# Replacements in an antibody Fv directed at an FxLYD domain-containing protein

The target was an FxLYD domain-containing protein from Enterobacteriaceae: MNLKNIILSTVLSIASCHALAVGNSQIALSNLHVENTPSGTKAIVGYAENKSNSVVKNAYVKFNLLKDGVVIGQTIDTASNLEPGQKWKIQAFINTFNGSPDSFKVTEVKVVN

The starting Fv had a heavy chain (HC) and a light chain (LC), each numbered sequentially: VH: QVQLQQSGPRLVRPSQTLSLTCAISGDSINNEGYAWSWIRQSPSRGLEWLGRTFPYNPWRNYYAVSVKSRITVNPDTSRNQFTLQLNSVTPEDTALYYCARADRRSSSMRGVAYWGQGTLVTVSS VL: QSALTQPASVSGSPGQSITISCTGTSSDVIFDDFISWYQQHPDKAPKVLLYDVSFRPSGVSSRFSGSKSGNTASLTISGLQAEDQADYHCSSLSISGTSVFGGGTKLTVL

Backbone model:
């Protein structure tokens, strides 16, 4: 194995791991973090991009919300009619009955045409 | 604590418009994290979600397919309330109507934690 | 016809555990991870018991628990009490932003 193939495999493996871990290669996620909104409600924000050559009719990103490592809720954001190369700004509001989460994890990224 | 107070007529004649109001206290209708919803309940159909509105450029609405052609949910920000209008009612629209506050997302909603007291509306001649 | 199916009735004796099912017809329309459960006593508005399948709001008894297997969510009530006699509703949301309720289940405590 030459070093060039190892480097390419490492980059591809990182990208493949992220796509496989979240379950959809058509949607790329970036810059996911929690922000306060003007009303004081927290939301997970970031970007999702249609990396495919087709319009994405419906897509969603699901999140687990955690407090001290325990899942205390879930949230989601969706988009429709995302053209090739278009990004949607994710805004998944955090309203839980059982306190404020301190972290989140993406659990699913799905396209539904 | 959030409270939702309903008002409106209890009797509406067929072909008329049913109009109900839900007044909000303990929260603002402009709260970005919530959606303002109408749900009805009848013996024949059980609980039936009708629609919601929420702040989004400036307001976005979602309506159940079964009533989409006849329903409007309108925010009134100056009075901190929202309304249901259901056009061309028939006796099958007879139900107990609830307003509710639900969690808001672009197109998502989770559990409904706060409900109005309910208004029984009868549609008959 | 509802996309969420519940049994029409369930019964149990005080102290027993019972389970009420809520079955979705398709995950392409309904988010089965966002199933909520409501208790409704006669002449009262529904009260949320669980959200997101299994998460219990503060103030709801730990006798109420939820789980999911495949497209079926379950509400389990342990240590049945007379006040548990009520209607129970499941609900979820669709990908397009609408909501759906199940047909409801009447629980009788014998």

Every structure and binding effect described here was predicted by computation, not measured.

## LC F34I

The LC F34I variant was predicted to form a looser complex than the starting design. LC Phe34 had rested against target Lys62, Gln74, Thr75 and Ile76, whereas the variant could not be placed reliably. A branched isoleucine may cover this strand surface less well than a flat ring. Phenylalanine was retained.

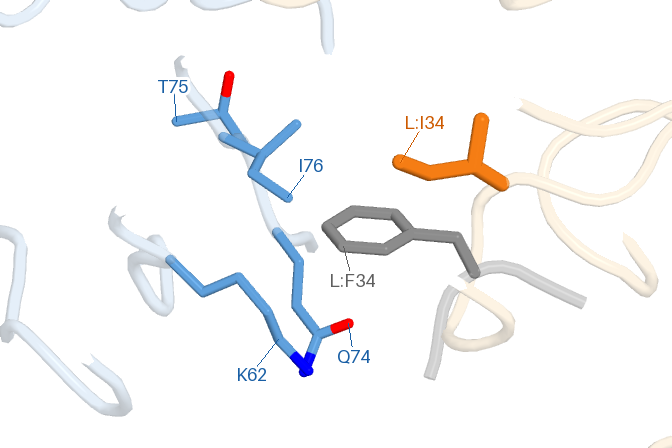
LC F34I beside target Lys62, Gln74, Thr75 and Ile76, with the old side chain gray, the new one orange and target residues blue. Throughout, dashed lines are the polar contacts of just the one model drawn; some don't hold up in repeat predictions, and the text doesn't count them.

## HC N31H/A113S

HC N31H/A113S left predicted binding about the same and was not adopted. HC Asn31 had only grazed target Ser39 and Thr41, and histidine found no lasting partner. HC position 113 stayed out of contact with either side chain, although the binder's overall placement shifted.

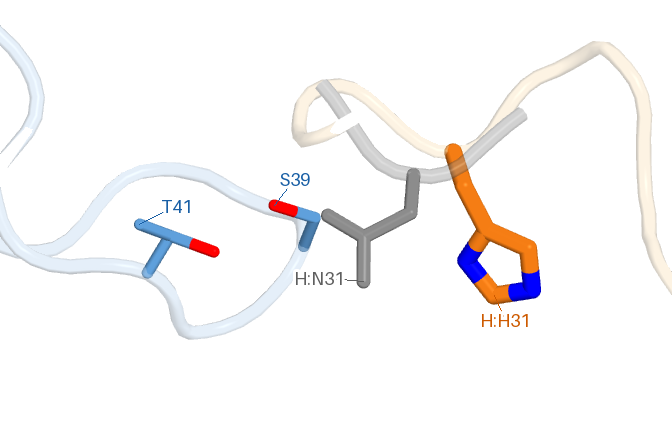
HC N31H near target Ser39 and Thr41.

## HC R104Q/R105K

Swapping in HC R104Q/R105K gave a binder modelled as about equal to the starting design, which remained in use. HC Gln104 only brushed target Phe93, where arginine had packed, and HC Arg110 lost its hydrogen bond to the target Asn95 backbone. HC Lys105 lay against Asn95 and bonded to it backbone to backbone, perhaps offsetting those losses.

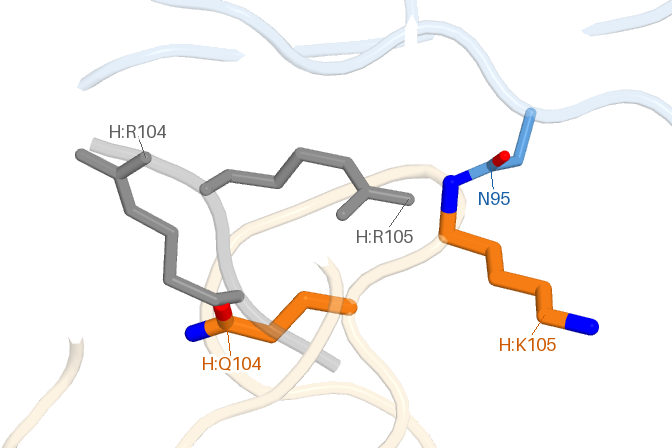
HC R104Q/R105K near target Asn95, with the old binder superimposed on the new pose.

## HC N31L/S108M

The HC N31L/S108M variant was predicted to associate less readily than the starting design and was dropped. Its binding mode was uncertain. HC Asn31 had made only glancing contact and HC Ser108 none that persisted, so the contacts did not explain the decline.

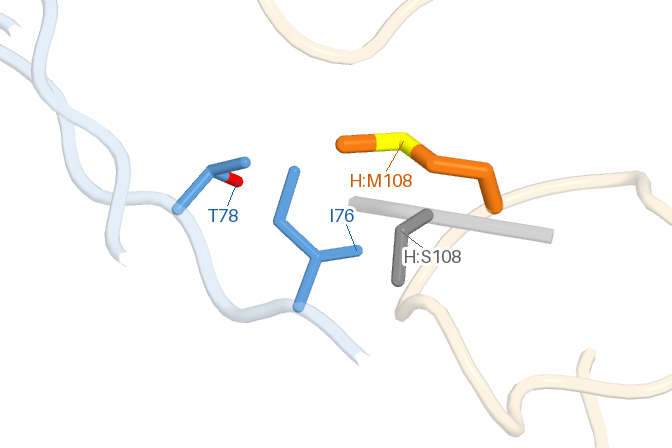
HC S108M with target Ile76 and Thr78.

## HC E32D/S107G

With HC E32D/S107G, the Fv was predicted to bind more tightly and became the best design so far. HC Glu32 had hydrogen-bonded to target Thr37 and leaned on Pro38 and Phe93. Aspartate kept that bond, settled against Thr37 and added a bond from its backbone to target Ser39. HC Gly107 gave up serine's bond to target Thr78, and HC Arg110 lost its bond to target Asn95. The shorter acid may fit the target loop better, but neither replacement was tested alone.

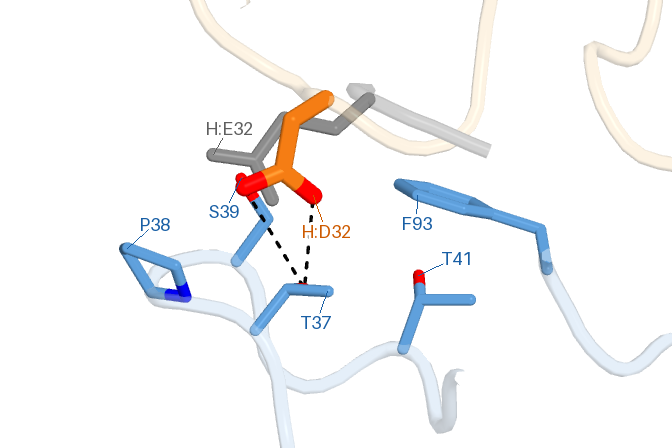
HC E32D among target Thr37, Pro38, Ser39, Thr41 and Phe93.

## HC D32I/R60K

The HC D32I/R60K complex was computed to be far weaker than that of the best design so far, and the pair was rejected. No dependable pose emerged. HC Asp32 had hydrogen-bonded to target Thr37 and Ser39, and HC Arg60 to the target Thr78 backbone. Isoleucine's side chain cannot hydrogen-bond and lysine lacks arginine's branched donor group, so either could have contributed.

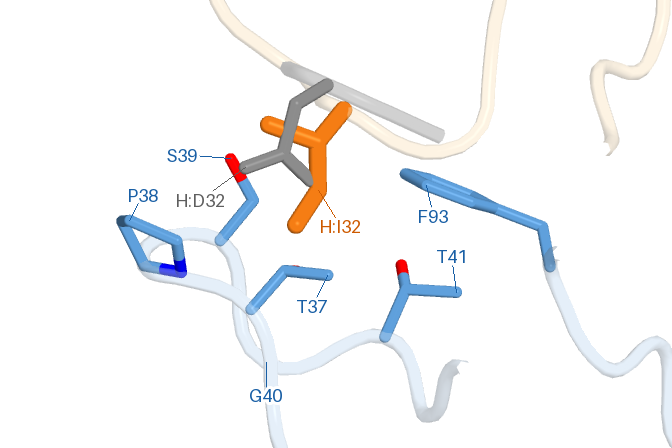
HC D32I near target Thr37, Ser39 and Phe93, with the variant superimposed on the earlier pose.

## HC G33A/F54Y

HC G33A/F54Y strengthened predicted binding and was carried forward. HC Ala33, like glycine, only skimmed target Thr41 and Phe93, and neither ring at HC position 54 held a contact. Elsewhere, HC Tyr62 gained a hydrogen bond to target Thr78, HC Ser106 met target Phe97 and LC Asp33 met target Gln74, while LC Ile95 left target Asn58. The benefit may have been indirect, arising from loop shape.

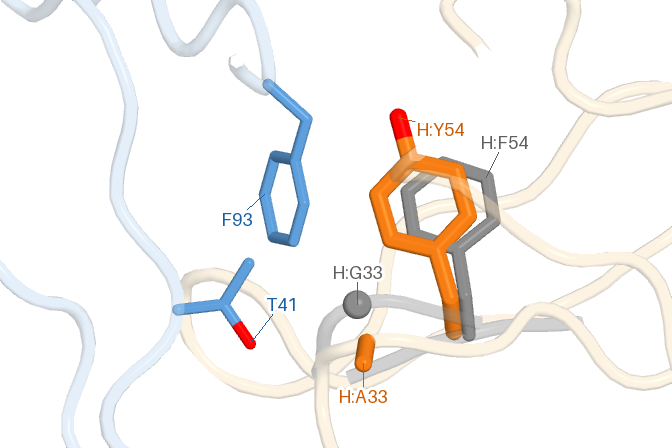
HC G33A/F54Y with target Thr41 and Phe93.

## HC Y56W/R104D

Introducing HC Y56W/R104D left expected affinity near that of the best design so far, and the pair was not kept. HC Trp56 still lay against target Lys89 and Gln91 but lacked tyrosine's bond to the Lys89 backbone. HC Asp104 lost arginine's contacts with target Gln91 and Phe93. Other contacts also lapsed, but new packing may have compensated, including HC Tyr54 against target Phe93 and LC Phe31 against target Thr78.

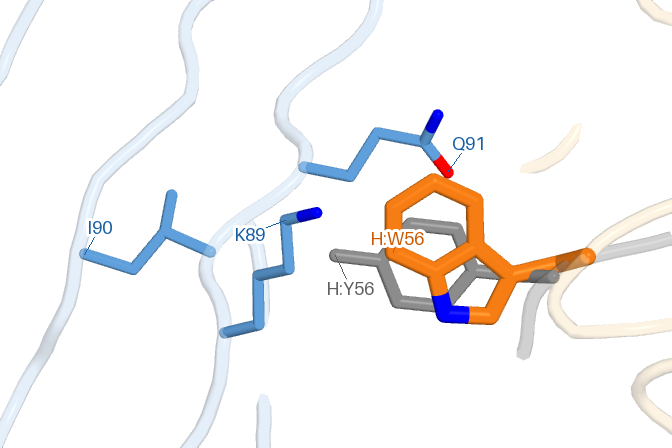
HC Y56W beside target Lys89, Ile90 and Gln91.

## HC D32L

The HC D32L variant was predicted to associate far less readily than the best design so far and was discarded. HC Asp32 had nestled against target Thr37 and Ser39, hydrogen-bonding to both, while the leucine variant had no trustworthy placement. Since leucine is similar in shape but nonpolar, this single replacement suggested that the site needed a hydrogen-bond acceptor.

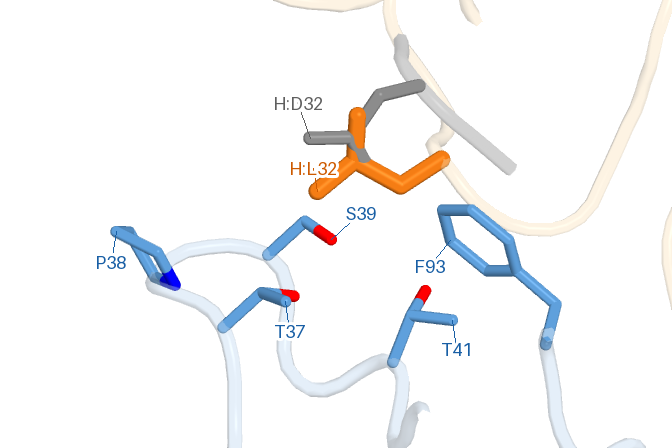
HC D32L among target Thr37, Pro38, Ser39, Thr41 and Phe93.

## HC N31Y/R104S

With HC N31Y/R104S, the modelled Fv bound far less tightly than the best design so far, which stood. HC Tyr31 lost asparagine's faint touch on target Ser39. HC Ser104 reproduced neither arginine's hydrogen bond to target Gln91 nor its packing against Phe93, and HC Asp32 lost part of its hold on target Ser39. Earlier designs had tolerated losing HC Arg104, so disturbance around HC Asp32 was a plausible, unproven cause.

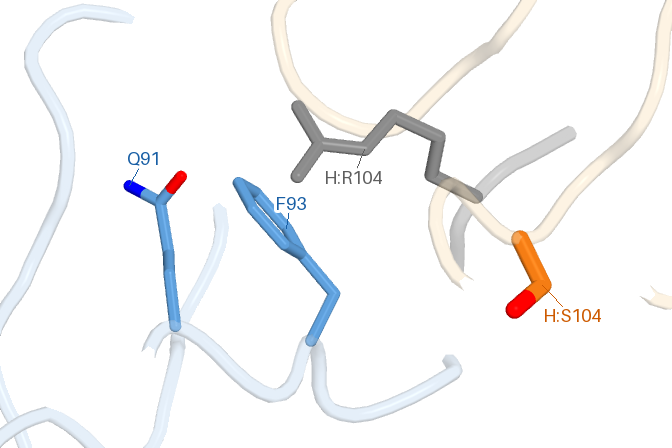
HC R104S beside target Gln91 and Phe93.

## HC A33G/Y56W

The HC A33G/Y56W complex was predicted to be less tight than that of the best design so far, and both replacements were set aside. HC Trp56 kept target Gln91 but lost Lys89, and HC Gly33 merely brushed target Ser39. Hydrogen bonds from the HC Asp32 backbone to target Ser39 and from HC Tyr62 to target Thr78 disappeared. Because Y56W had been tolerated with another partner, HC Ala33 may have helped position its loop.

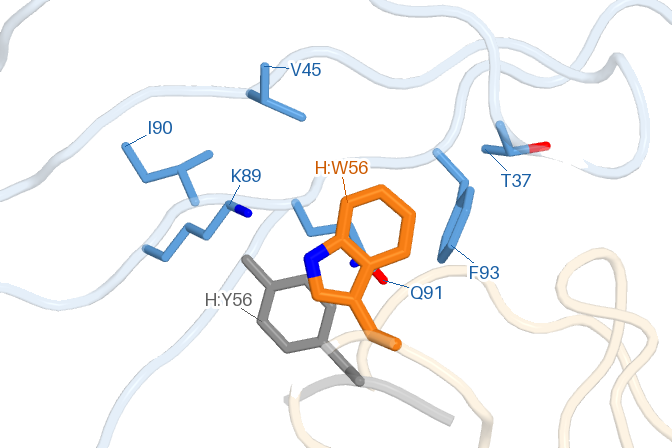
HC Y56W with target Lys89, Ile90, Gln91 and Phe93.

## LC F34M/F55L

LC F34M/F55L greatly weakened computed binding relative to the best design so far and was rejected. LC Met34 still reached target Thr75 and Ile76 but no longer Gln74, and LC Leu55 lost phenylalanine's contact with target Phe97. LC Asp33 and HC Ser106 also parted from target Gln74 and Phe97, respectively. One or both rings probably supplied coverage that aliphatic chains could not.

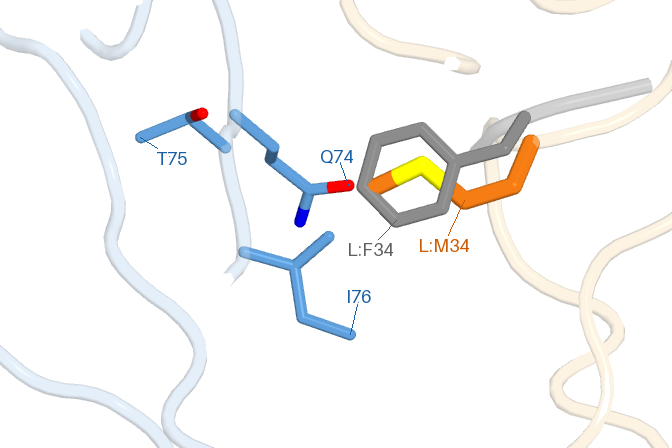
LC F34M beside target Gln74, Thr75 and Ile76.

## LC Y51L

Swapping in LC Y51L produced a stronger predicted binder, which became the best design so far. Both tyrosine and leucine at this framework position sat against target Phe97, so the contacts did not explain the gain. A smaller, wholly nonpolar side chain may have accommodated the target ring better.

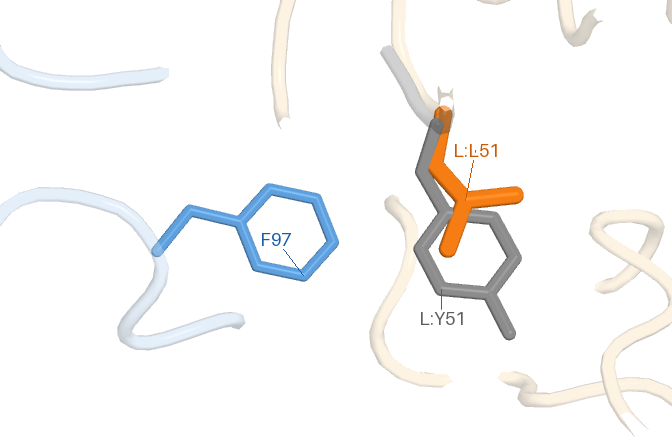
LC Y51L beside target Phe97.

## LC F31Y/F55S

The LC F31Y/F55S variant was predicted to associate far less readily than the best design so far and was dropped. LC Phe31 had lain against target Tyr60 and Ile76, but tyrosine held neither. LC Ser55 still met target Phe97, although LC Asp52 no longer did. An added hydroxyl at a nonpolar patch, the loss of a ring, or both could have been responsible.

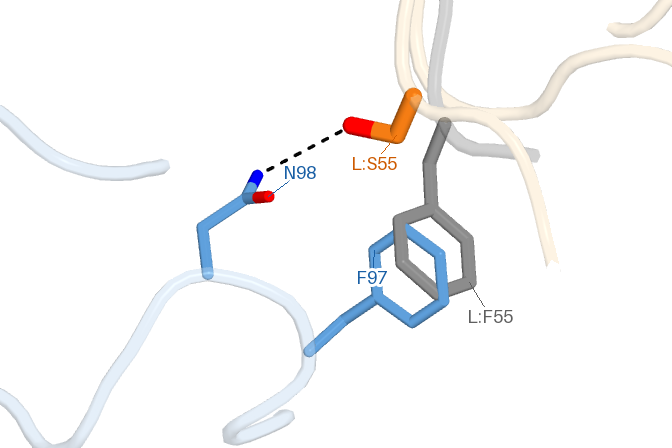
LC F55S near target Phe97 and Asn98.

## LC L93M

With LC L93M, the modelled Fv bound about as tightly as the best design so far, and leucine stayed. Methionine packed against target Ile76, which leucine had scarcely reached, but the closer contact brought no evident benefit.

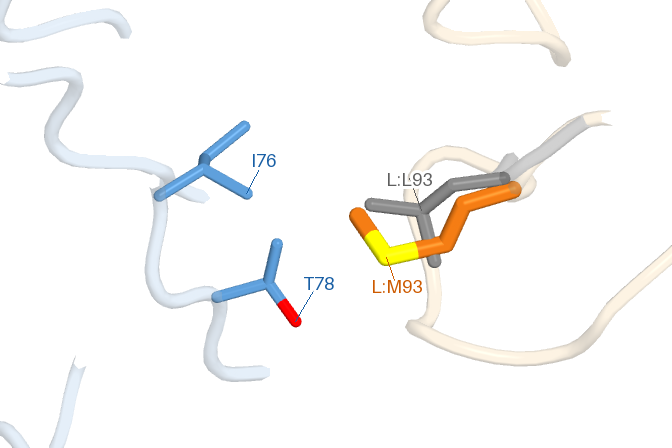
LC L93M near target Ile76 and Thr78.

## The final design and the target's preferences

The best design overall carried HC E32D/G33A/F54Y/S107G and LC Y51L: VH: QVQLQQSGPRLVRPSQTLSLTCAISGDSINNDAYAWSWIRQSPSRGLEWLGRTYPYNPWRNYYAVSVKSRITVNPDTSRNQFTLQLNSVTPEDTALYYCARADRRSGSMRGVAYWGQGTLVTVSS VL: QSALTQPASVSGSPGQSITISCTGTSSDVIFDDFISWYQQHPDKAPKVLLLDVSFRPSGVSSRFSGSKSGNTASLTISGLQAEDQADYHCSSLSISGTSVFGGGTKLTVL

It was predicted to bind far better than the starting design, with moderate confidence in its interface.

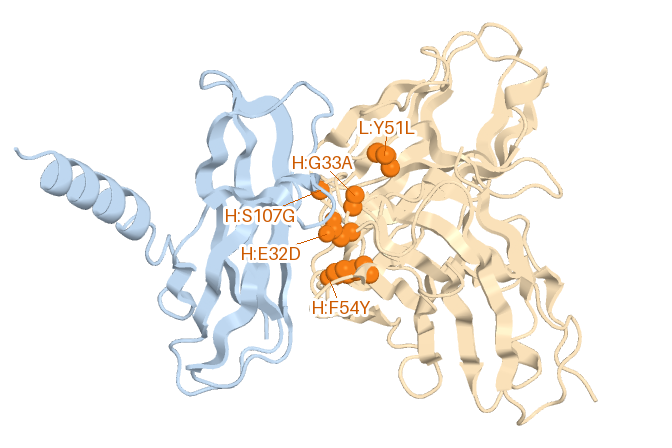
The final complex, with the target pale blue, the binder pale orange and side chains that differ from the start as orange spheres.

The predictions favored an acidic side chain at HC position 32, aspartate in the best design, hydrogen-bonding to target Thr37 and Ser39, with alanine beside it at HC 33. HC Tyr56 engaged target Lys89 and Gln91, while HC Arg104 and Arg105 covered target Phe93 and its neighbors, although both arginines were replaceable in some combinations.

On the light chain, they favored nonpolar surfaces: LC Phe31 and Phe34 around target Ile76, LC Ile95 against target Tyr60 and Val112, and LC Leu51 and Phe55 against target Phe97. They disfavored aliphatic residues at HC 32 and LC 34. On the weaker evidence of paired replacements, they also argued against leucine or tyrosine at HC 31, tyrosine at LC 31 and removal of the ring at LC 55.